The target is a peptide deformylase from Hyphomicrobiales, possibly one domain of the full protein; enzymes of this family remove the formyl group from the first methionine of newly made bacterial proteins. Its sequence is: MPIKPLIILPDPILRQVSKPVERVDAPLRKLADDMLATMYDAPGIGLAAIQIGEPLRMLVIDLAKEDETPAPHVFINPEILESAEARSVYEEGCLSIPDYYAEVERPASVRVKYLDRDGKLQEMEAEGLMATCLQHEIDHLNGVLFIDHISKLKRDMVVKKFKKLAKDKAPGKLVG

The binder is a 78-residue minibinder, and the starting design reads: QSLLGRVYDTAWARLQEQTTNPALLAAVRTRLEALVAQMRSEGIEGLADFESEEDRVDFLISEMEEFAEEWFEEQAAQ

In silico complex, binder last:
Amino acid sequence: MPIKPLIILPDPILRQVSKPVERVDAPLRKLADDMLATMYDAPGIGLAAIQIGEPLRMLVIDLAKEDETPAPHVFINPEILESAEARSVYEEGCLSIPDYYAEVERPASVRVKYLDRDGKLQEMEAEGLMATCLQHEIDHLNGVLFIDHISKLKRDMVVKKFKKLAKDKAPGKLVG
Amino acid sequence: QSLLGRVYDTAWARLQEQTTNPALLAAVRTRLEALVAQMRSEGIEGLADFESEEDRVDFLISEMEEFAEEWFEEQAAQ
């Protein structure tokens, strides 16, 4: 399966709101497989389609640890139906913001409806790491990054750092 | 004098060179002092994410200048 290039901050595509999937068909399932392969290669535990330049409401998650059997999930047109009042804090990272981690507070559990890889309607009550990963990846579908949940000062620091990195890597730059 | 103190002095000096309206300068100075307090409370000056102290200083100066510029733009739009 081809490994897709990851879109990296500050690319403005990451702020785009993804469009609903109209049909779960063979091309969409191939895209899901490519997303899983890209996620595993990075490595990561979650990936939204927009992070590989596809503005579709699809995300993949696999929380299996390295010594566990893979347990991939595909979520198509996911929608949070309910969020707990209880909050939890996780240290989050993002494949589109490499080598940066921050503590983020989110609802401790969510109930999500979605279409699976076969186009079948599903509902999941997610807790713990799965709840955090789902909320993180659904945010991507809405153009929201995890750094939007930390202080403005820290977010601005991260964005400016990545703008500088992107300029230093631009082709044809004489001075970095 | 602390890192944030030195950064503030530099940013403030540059802002005074760019605008001469004393009422705007007085108002933005109060807001910059509040920003410095927020930066201090969040531990911004001590973050290890920068490659050098020079990069950290440049970031902090830029943040203060952008903060003031955004405020000036808001005043001009009213």

The site lies mainly on a target helix running from L153 to K164, with S151 just before it and the loop P98 to Y100 nearby. L153, M157, V158 and F162 offer greasy surface, while K154, K160, K161 and K164 make the helix strongly basic, with D156 as an acidic exception. In the starting design, binder residues L35, Q38, M39 and I44 pack on L153, and L47, D49 and F50 pack on M157. E42 hydrogen-bonds to S151, F59 lies across D156, M157 and K160, D55 pairs with K164, and S62, E63 and E66 reach K160. Structures and outcomes alike are computed here; nothing has been measured.

The first candidate carries the mutations D55A and F59V, both on binder helix 4. D55 forms a salt bridge with K164, and F59 packs on D156, M157 and K160. Predicted affinity falls sharply, and the starting design remains the best design so far. The model settles on no reliable pose, so the new contacts cannot be read. Both mutations shrink the side chain, which may cost a charge pair and an aromatic surface, but the two effects cannot be separated.

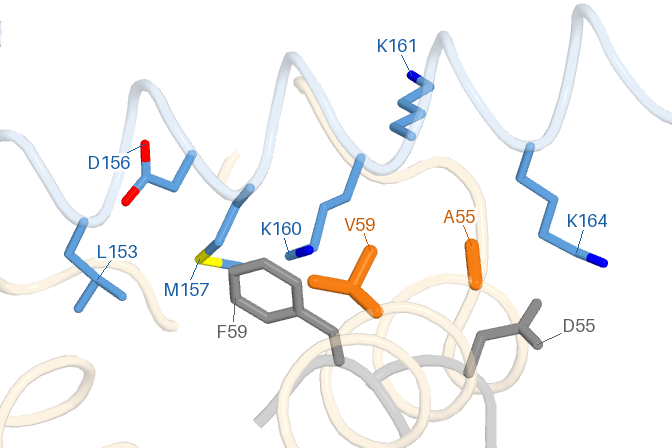
D55A and F59V, with the old side chains in gray, the new ones in orange and target residues including M157, K160 and K164 in blue. Here and below, any dashes link polar atoms that lie close in one sampled model; the description keeps to bonds found in a majority of the models.

The next candidate combines Q38P on helix 2 with S62A on helix 4. Q38 packs on L153, and S62 hydrogen-bonds to K160. The modelled interaction becomes much weaker, and neither mutation is kept. Again the placement is too uncertain to give contacts. Proline generally fits poorly within a helix, so Q38P is a plausible cause, though S62A is not cleared.

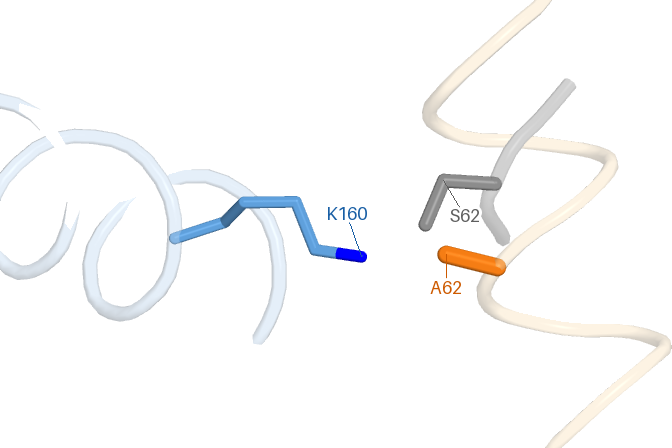
S62A laid onto the earlier design's pose, with target residue K160.

Another candidate brings together E42Q, F59A and E70D. E42 hydrogen-bonds to S151 and F59 packs on D156, M157 and K160, whereas E70 has no lasting contact with the target. Predicted affinity decreases by a large margin, leaving the best design so far unchanged. No trustworthy pose emerges. F59A removes an entire aromatic ring, a likely but unproven contributor.

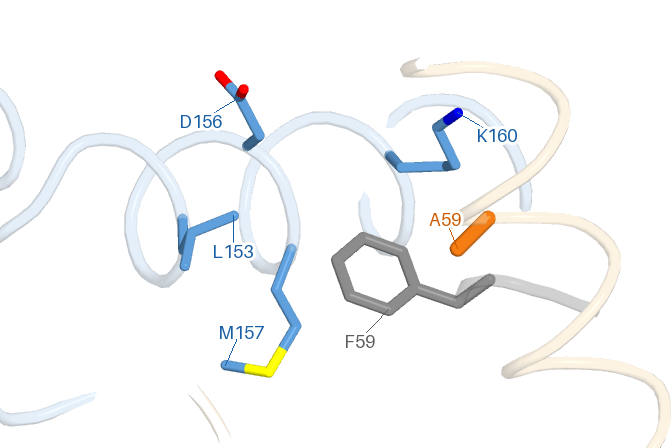
F59A laid onto the earlier design's pose, with target residues L153, D156, M157 and K160.

I44V, S52D and D55F are then tried together. I44 packs on L153, S52 touches nothing steadily, and D55 pairs with K164. Predicted affinity rises, and all three mutations are carried forward. The binder shifts: V44 now packs on K154, F55 on M157, K160 and K161, and F50 on Y100, while D52 still makes no steady contact. F55 may help by adding greasy aromatic surface against M157, but the trial does not isolate it.

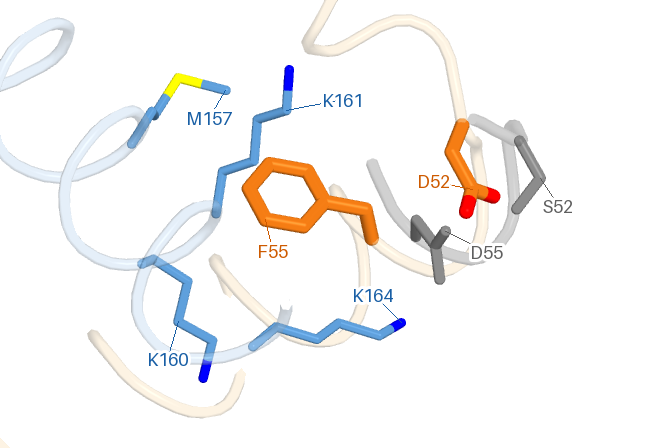
D55F and S52D, with target residues M157, K160, K161 and K164.

E51F, in the loop before helix 4, is paired with S62D. E51 has no steady target contact, and in the current pose S62 only grazes K160. The modelled interaction gets far stronger, so both mutations join the best design so far. F51 packs on Y100, M157, V158 and K161, and D62 forms a salt bridge with K160. The backbone of F50 also gains a hydrogen bond to K161. An aromatic side chain beside greasy residues and an acid beside a lysine both suit this surface, and the gain cannot be divided between them.

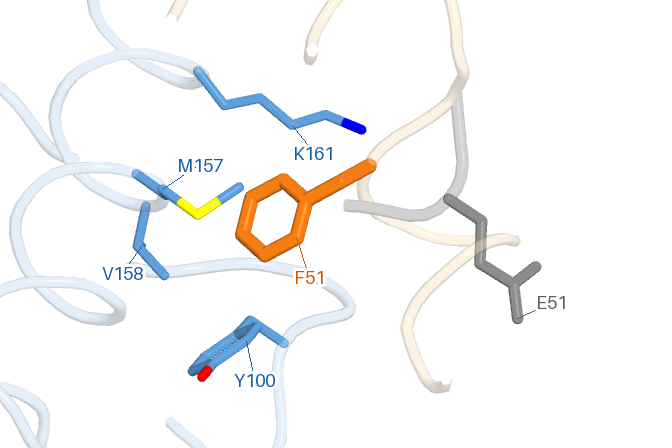
E51F, with the old binder laid onto the new pose and target residues Y100, M157, V158 and K161.

Q18R, on helix 1, comes with F59Y. Q18 is away from any steady contact, while F59 now packs on L153, D156, M157 and K160. Predicted affinity holds level, and the best design so far stands. R18 makes no steady contact either, and Y59 keeps L153, M157 and K160 but loses D156. Tyrosine retains the aromatic ring, which probably explains why the change is tolerated.

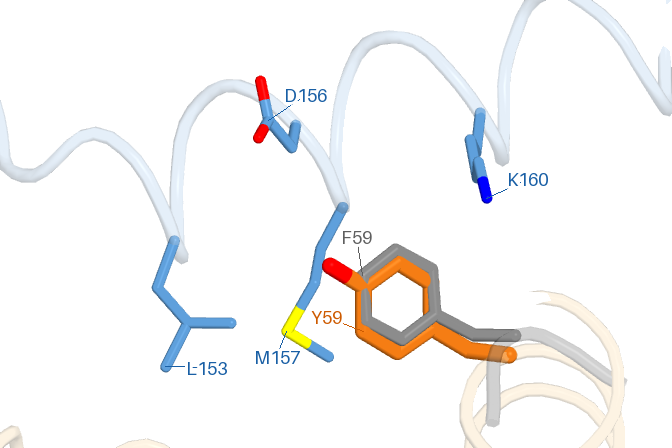
F59Y, with target residues L153, D156, M157 and K160.

Here L35I on helix 2 accompanies F51Y. L35 makes only marginal contact with L153, and F51 packs on Y100, M157, V158 and K161. The modelled interaction is essentially unchanged, and neither mutation is adopted. I35 remains marginal. Y51 gives up Y100 but keeps the other three contacts, and its side chain adds a hydrogen bond to the backbone of V158. The preserved aromatic character may account for the even result.

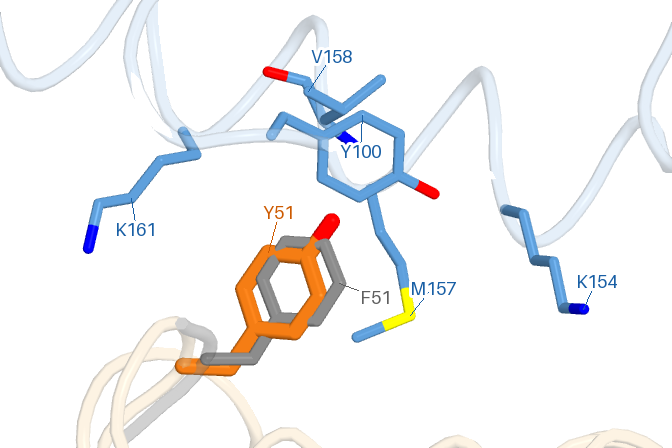
F51Y, with target residues Y100, K154, M157, V158 and K161.

E42R is tested alone. E42 hydrogen-bonds to S151 and packs on L153, and its backbone hydrogen-bonds to K154. Predicted affinity drops steeply, and E42 stays. R42 retains only the backbone bond to K154. Replacing an acid with a base beside a lysine-rich helix probably introduces repulsion, even though E63 gains a salt bridge with K160.

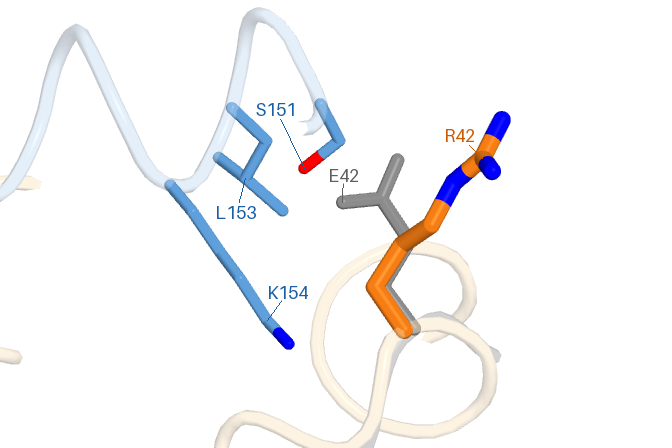
E42R, with target residues S151, L153 and K154.

R56M, on helix 4, is also a single mutation. R56 has no steady contact with the target. Predicted affinity increases, and M56 enters the best design so far. M56 itself only brushes M157, though L47 now packs on K154, and E63 and E66 form salt bridges with K160. Removing a positive charge that faces a basic surface is a reasonable explanation.

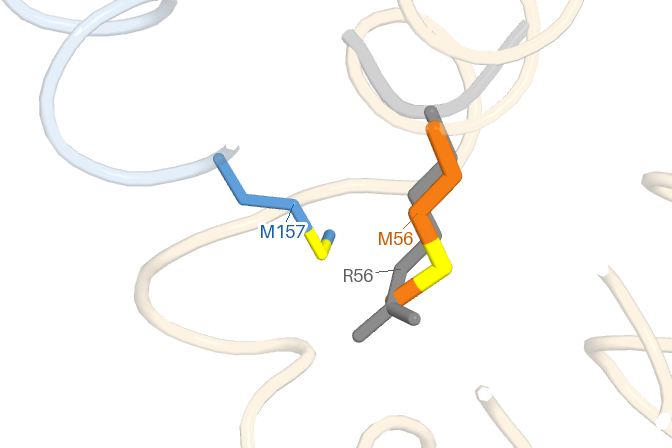
R56M, with target residue M157.

E73A changes a residue near the end of helix 4 that touches nothing steadily on the target. Predicted affinity barely moves, and E73 is retained. A73 makes no steady contact either. The salt bridges from E63 and E66 to K160 disappear from the model without an accompanying loss, so they may matter less than they appear to.

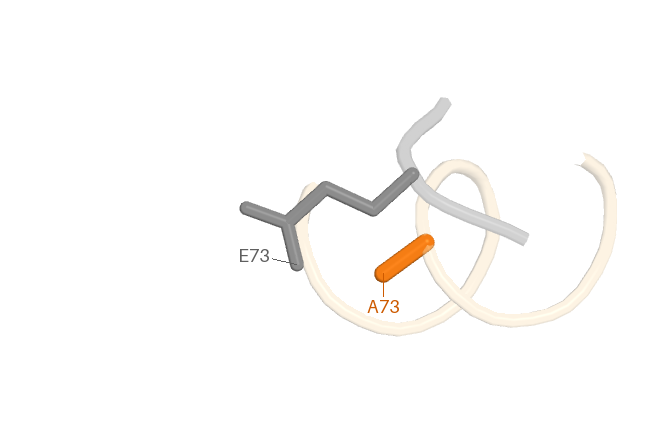
E73A, with no target residue close enough to be drawn.

F55D returns an acid to position 55, where F55 packs on M157, K160 and K161. The modelled interaction remains about as strong, and F55 is kept. D55 packs on K161 and forms salt bridges with both K161 and K164. Charge pairing may make up for the lost aromatic packing.

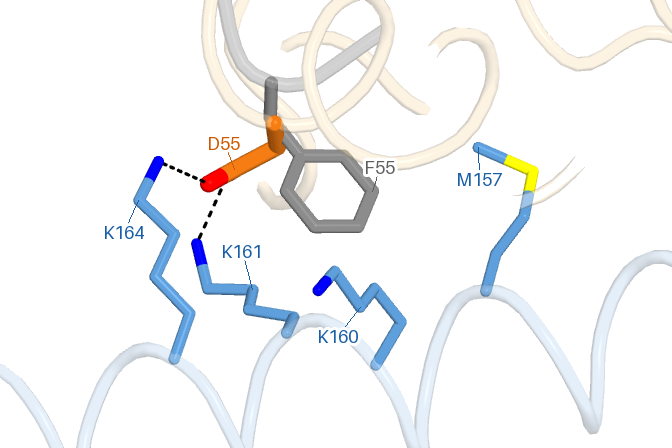
F55D, with target residues M157, K160, K161 and K164.

L47Y replaces a helix 3 residue that packs on K154. There is no clear shift in predicted affinity, and L47 remains. Y47 packs on Y100, and its side chain hydrogen-bonds to the backbone of Y101. F51 loses K161, while E63 and E66 lose their salt bridges with K160. The new contacts may simply offset those lost.

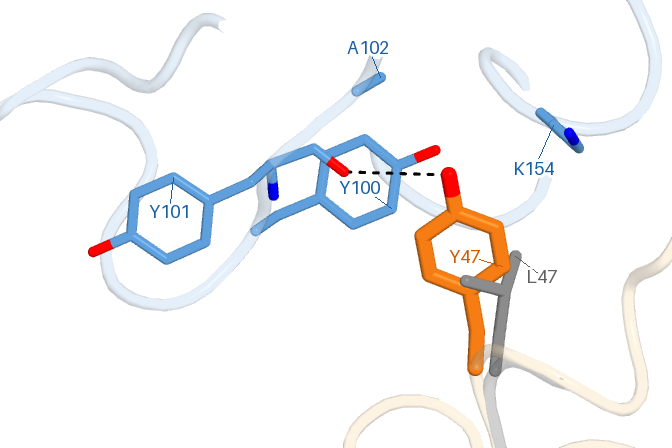
L47Y, with target residues Y100, Y101, A102 and K154.

E42L and F51R are introduced together. E42 hydrogen-bonds to S151, packs on L153 and uses its backbone to bond K154; F51 packs on Y100, M157, V158 and K161. Predicted affinity falls by a wide margin, so both original residues stay. L42 packs on S151 and L153 without either hydrogen bond, R51 has no steady contact, and the binder shifts. The pair removes an acid and adds a base near several lysines, a likely mismatch whose shares cannot be assigned.

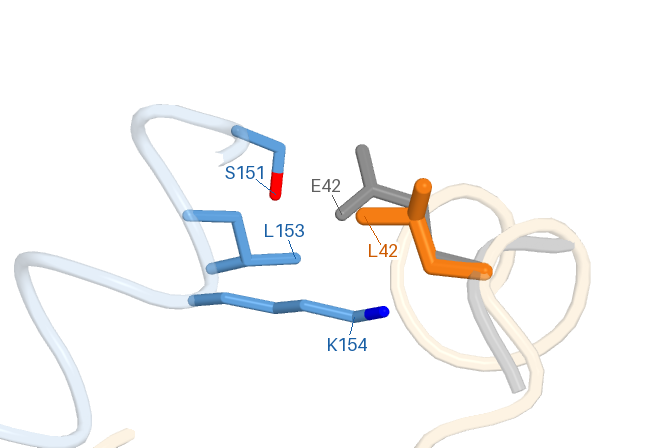
E42L, with the old binder laid onto the new pose and target residues S151, L153 and K154.

V44M enlarges a helix 3 residue that packs on M157. Predicted affinity is nearly flat, and V44 is retained. M44 packs on both K154 and M157, while L47 loses K154 and the salt bridges from E63 and E66 to K160 vanish. Both side chains are nonpolar, which may be what this position needs most.

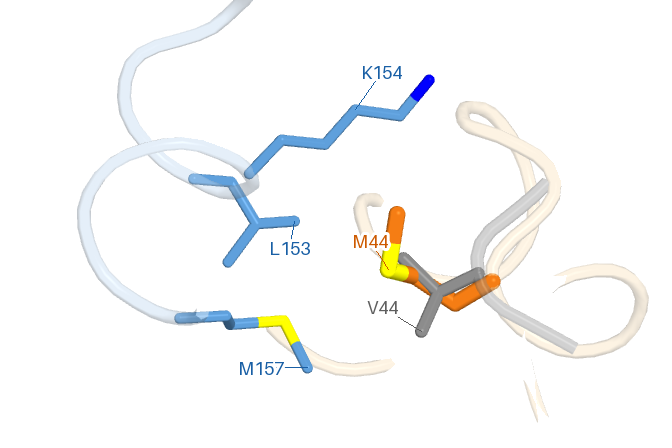
V44M, with target residues L153, K154 and M157.

The following candidate joins V44T, F50Y and F51S. V44 packs on M157; F50 packs on D99, Y100, K161 and F162, with a backbone hydrogen bond to K161; F51 packs on Y100, M157, V158 and K161. The modelled interaction weakens greatly, and none of the three is adopted. T44 and S51 have no steady contact. Y50 still packs on Y100, K161 and F162, and its side chain hydrogen-bonds to the backbone of P98. Losing nonpolar surface at 44 and 51 is a plausible cause, but the mutations are not separated.

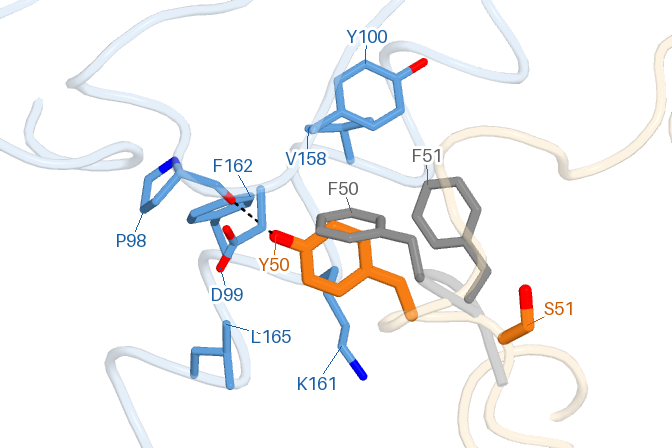
F50Y and F51S, with target residues including P98, Y100, V158, K161 and F162.

M39F, F55M and F59L are tried as a set. M39 packs on L153, F55 on M157, K160 and K161, and F59 on L153, D156, M157 and K160. Predicted affinity declines heavily, and the best design so far is unaltered. F39 adds M157 to its contacts, but M55 keeps only K161, and L59 only M157 and K160. The loss of two aromatic rings may outweigh the gain at 39.

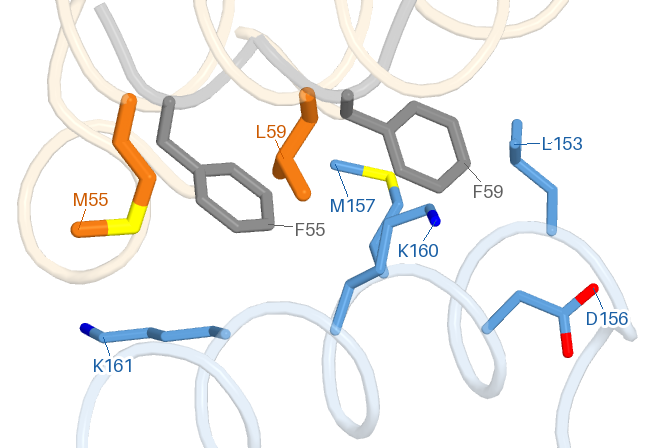
F59L and F55M, with target residues L153, D156, M157, K160 and K161.

E42I tests position 42 alone once more, replacing the side chain that bonds S151 and packs on L153. Predicted affinity decreases, and E42 stays. I42 packs on L153 and K154 and keeps the backbone bond to K154, but the bond to S151 is gone. Isoleucine offers neither charge nor a polar side chain, which probably matters more than the packing it gains.

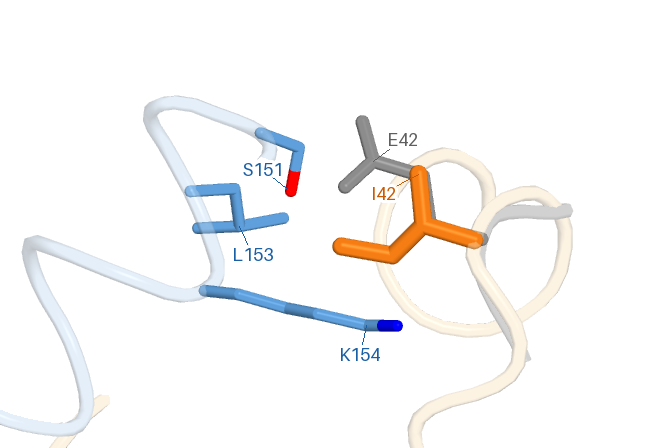
E42I, with the old binder laid onto the new pose and target residues S151, L153 and K154.

The overall best is therefore the candidate completed by R56M, which carries I44V, E51F, S52D, D55F, R56M and S62D. Its predicted affinity is far higher than that of the starting design, and its sequence is: QSLLGRVYDTAWARLQEQTTNPALLAAVRTRLEALVAQMRSEGVEGLADFFDEEFMVDFLIDEMEEFAEEWFEEQAAQ

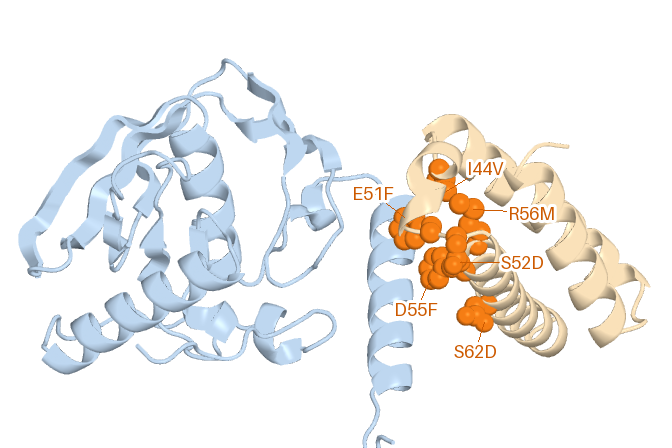
The whole final complex, with the target in pale blue, the binder in pale orange and the side chains that differ from the start as orange spheres.

Taken together, the predictions favor a binder that lays nonpolar and aromatic side chains along the L153 to K164 helix and surrounds them with acids. Position 42 gives the clearest lesson: glutamate is favored, since arginine and isoleucine each do worse alone, and glutamine and leucine appear only in losing combinations. Position 51 seems to want an aromatic ring against M157, V158 and K161. Phenylalanine arrives with a large gain and tyrosine holds level, while arginine and serine fail in company. Position 59 likewise accepts phenylalanine or tyrosine, and valine, alanine and leucine occur only in combinations that lose. Position 55 is more flexible, taking phenylalanine or aspartate. At 44, valine and methionine serve equally well, and at 47, leucine and tyrosine do. F50 bridges the helix and the Y100 loop, but no trial tests it alone. Against so many lysines, positive charge on the facing side of the binder is best avoided, as R56M and E42R each suggest on their own. Acids near K160 suit the surface in principle, yet the E63 and E66 salt bridges come and go without a clear change in predicted affinity, so they look secondary.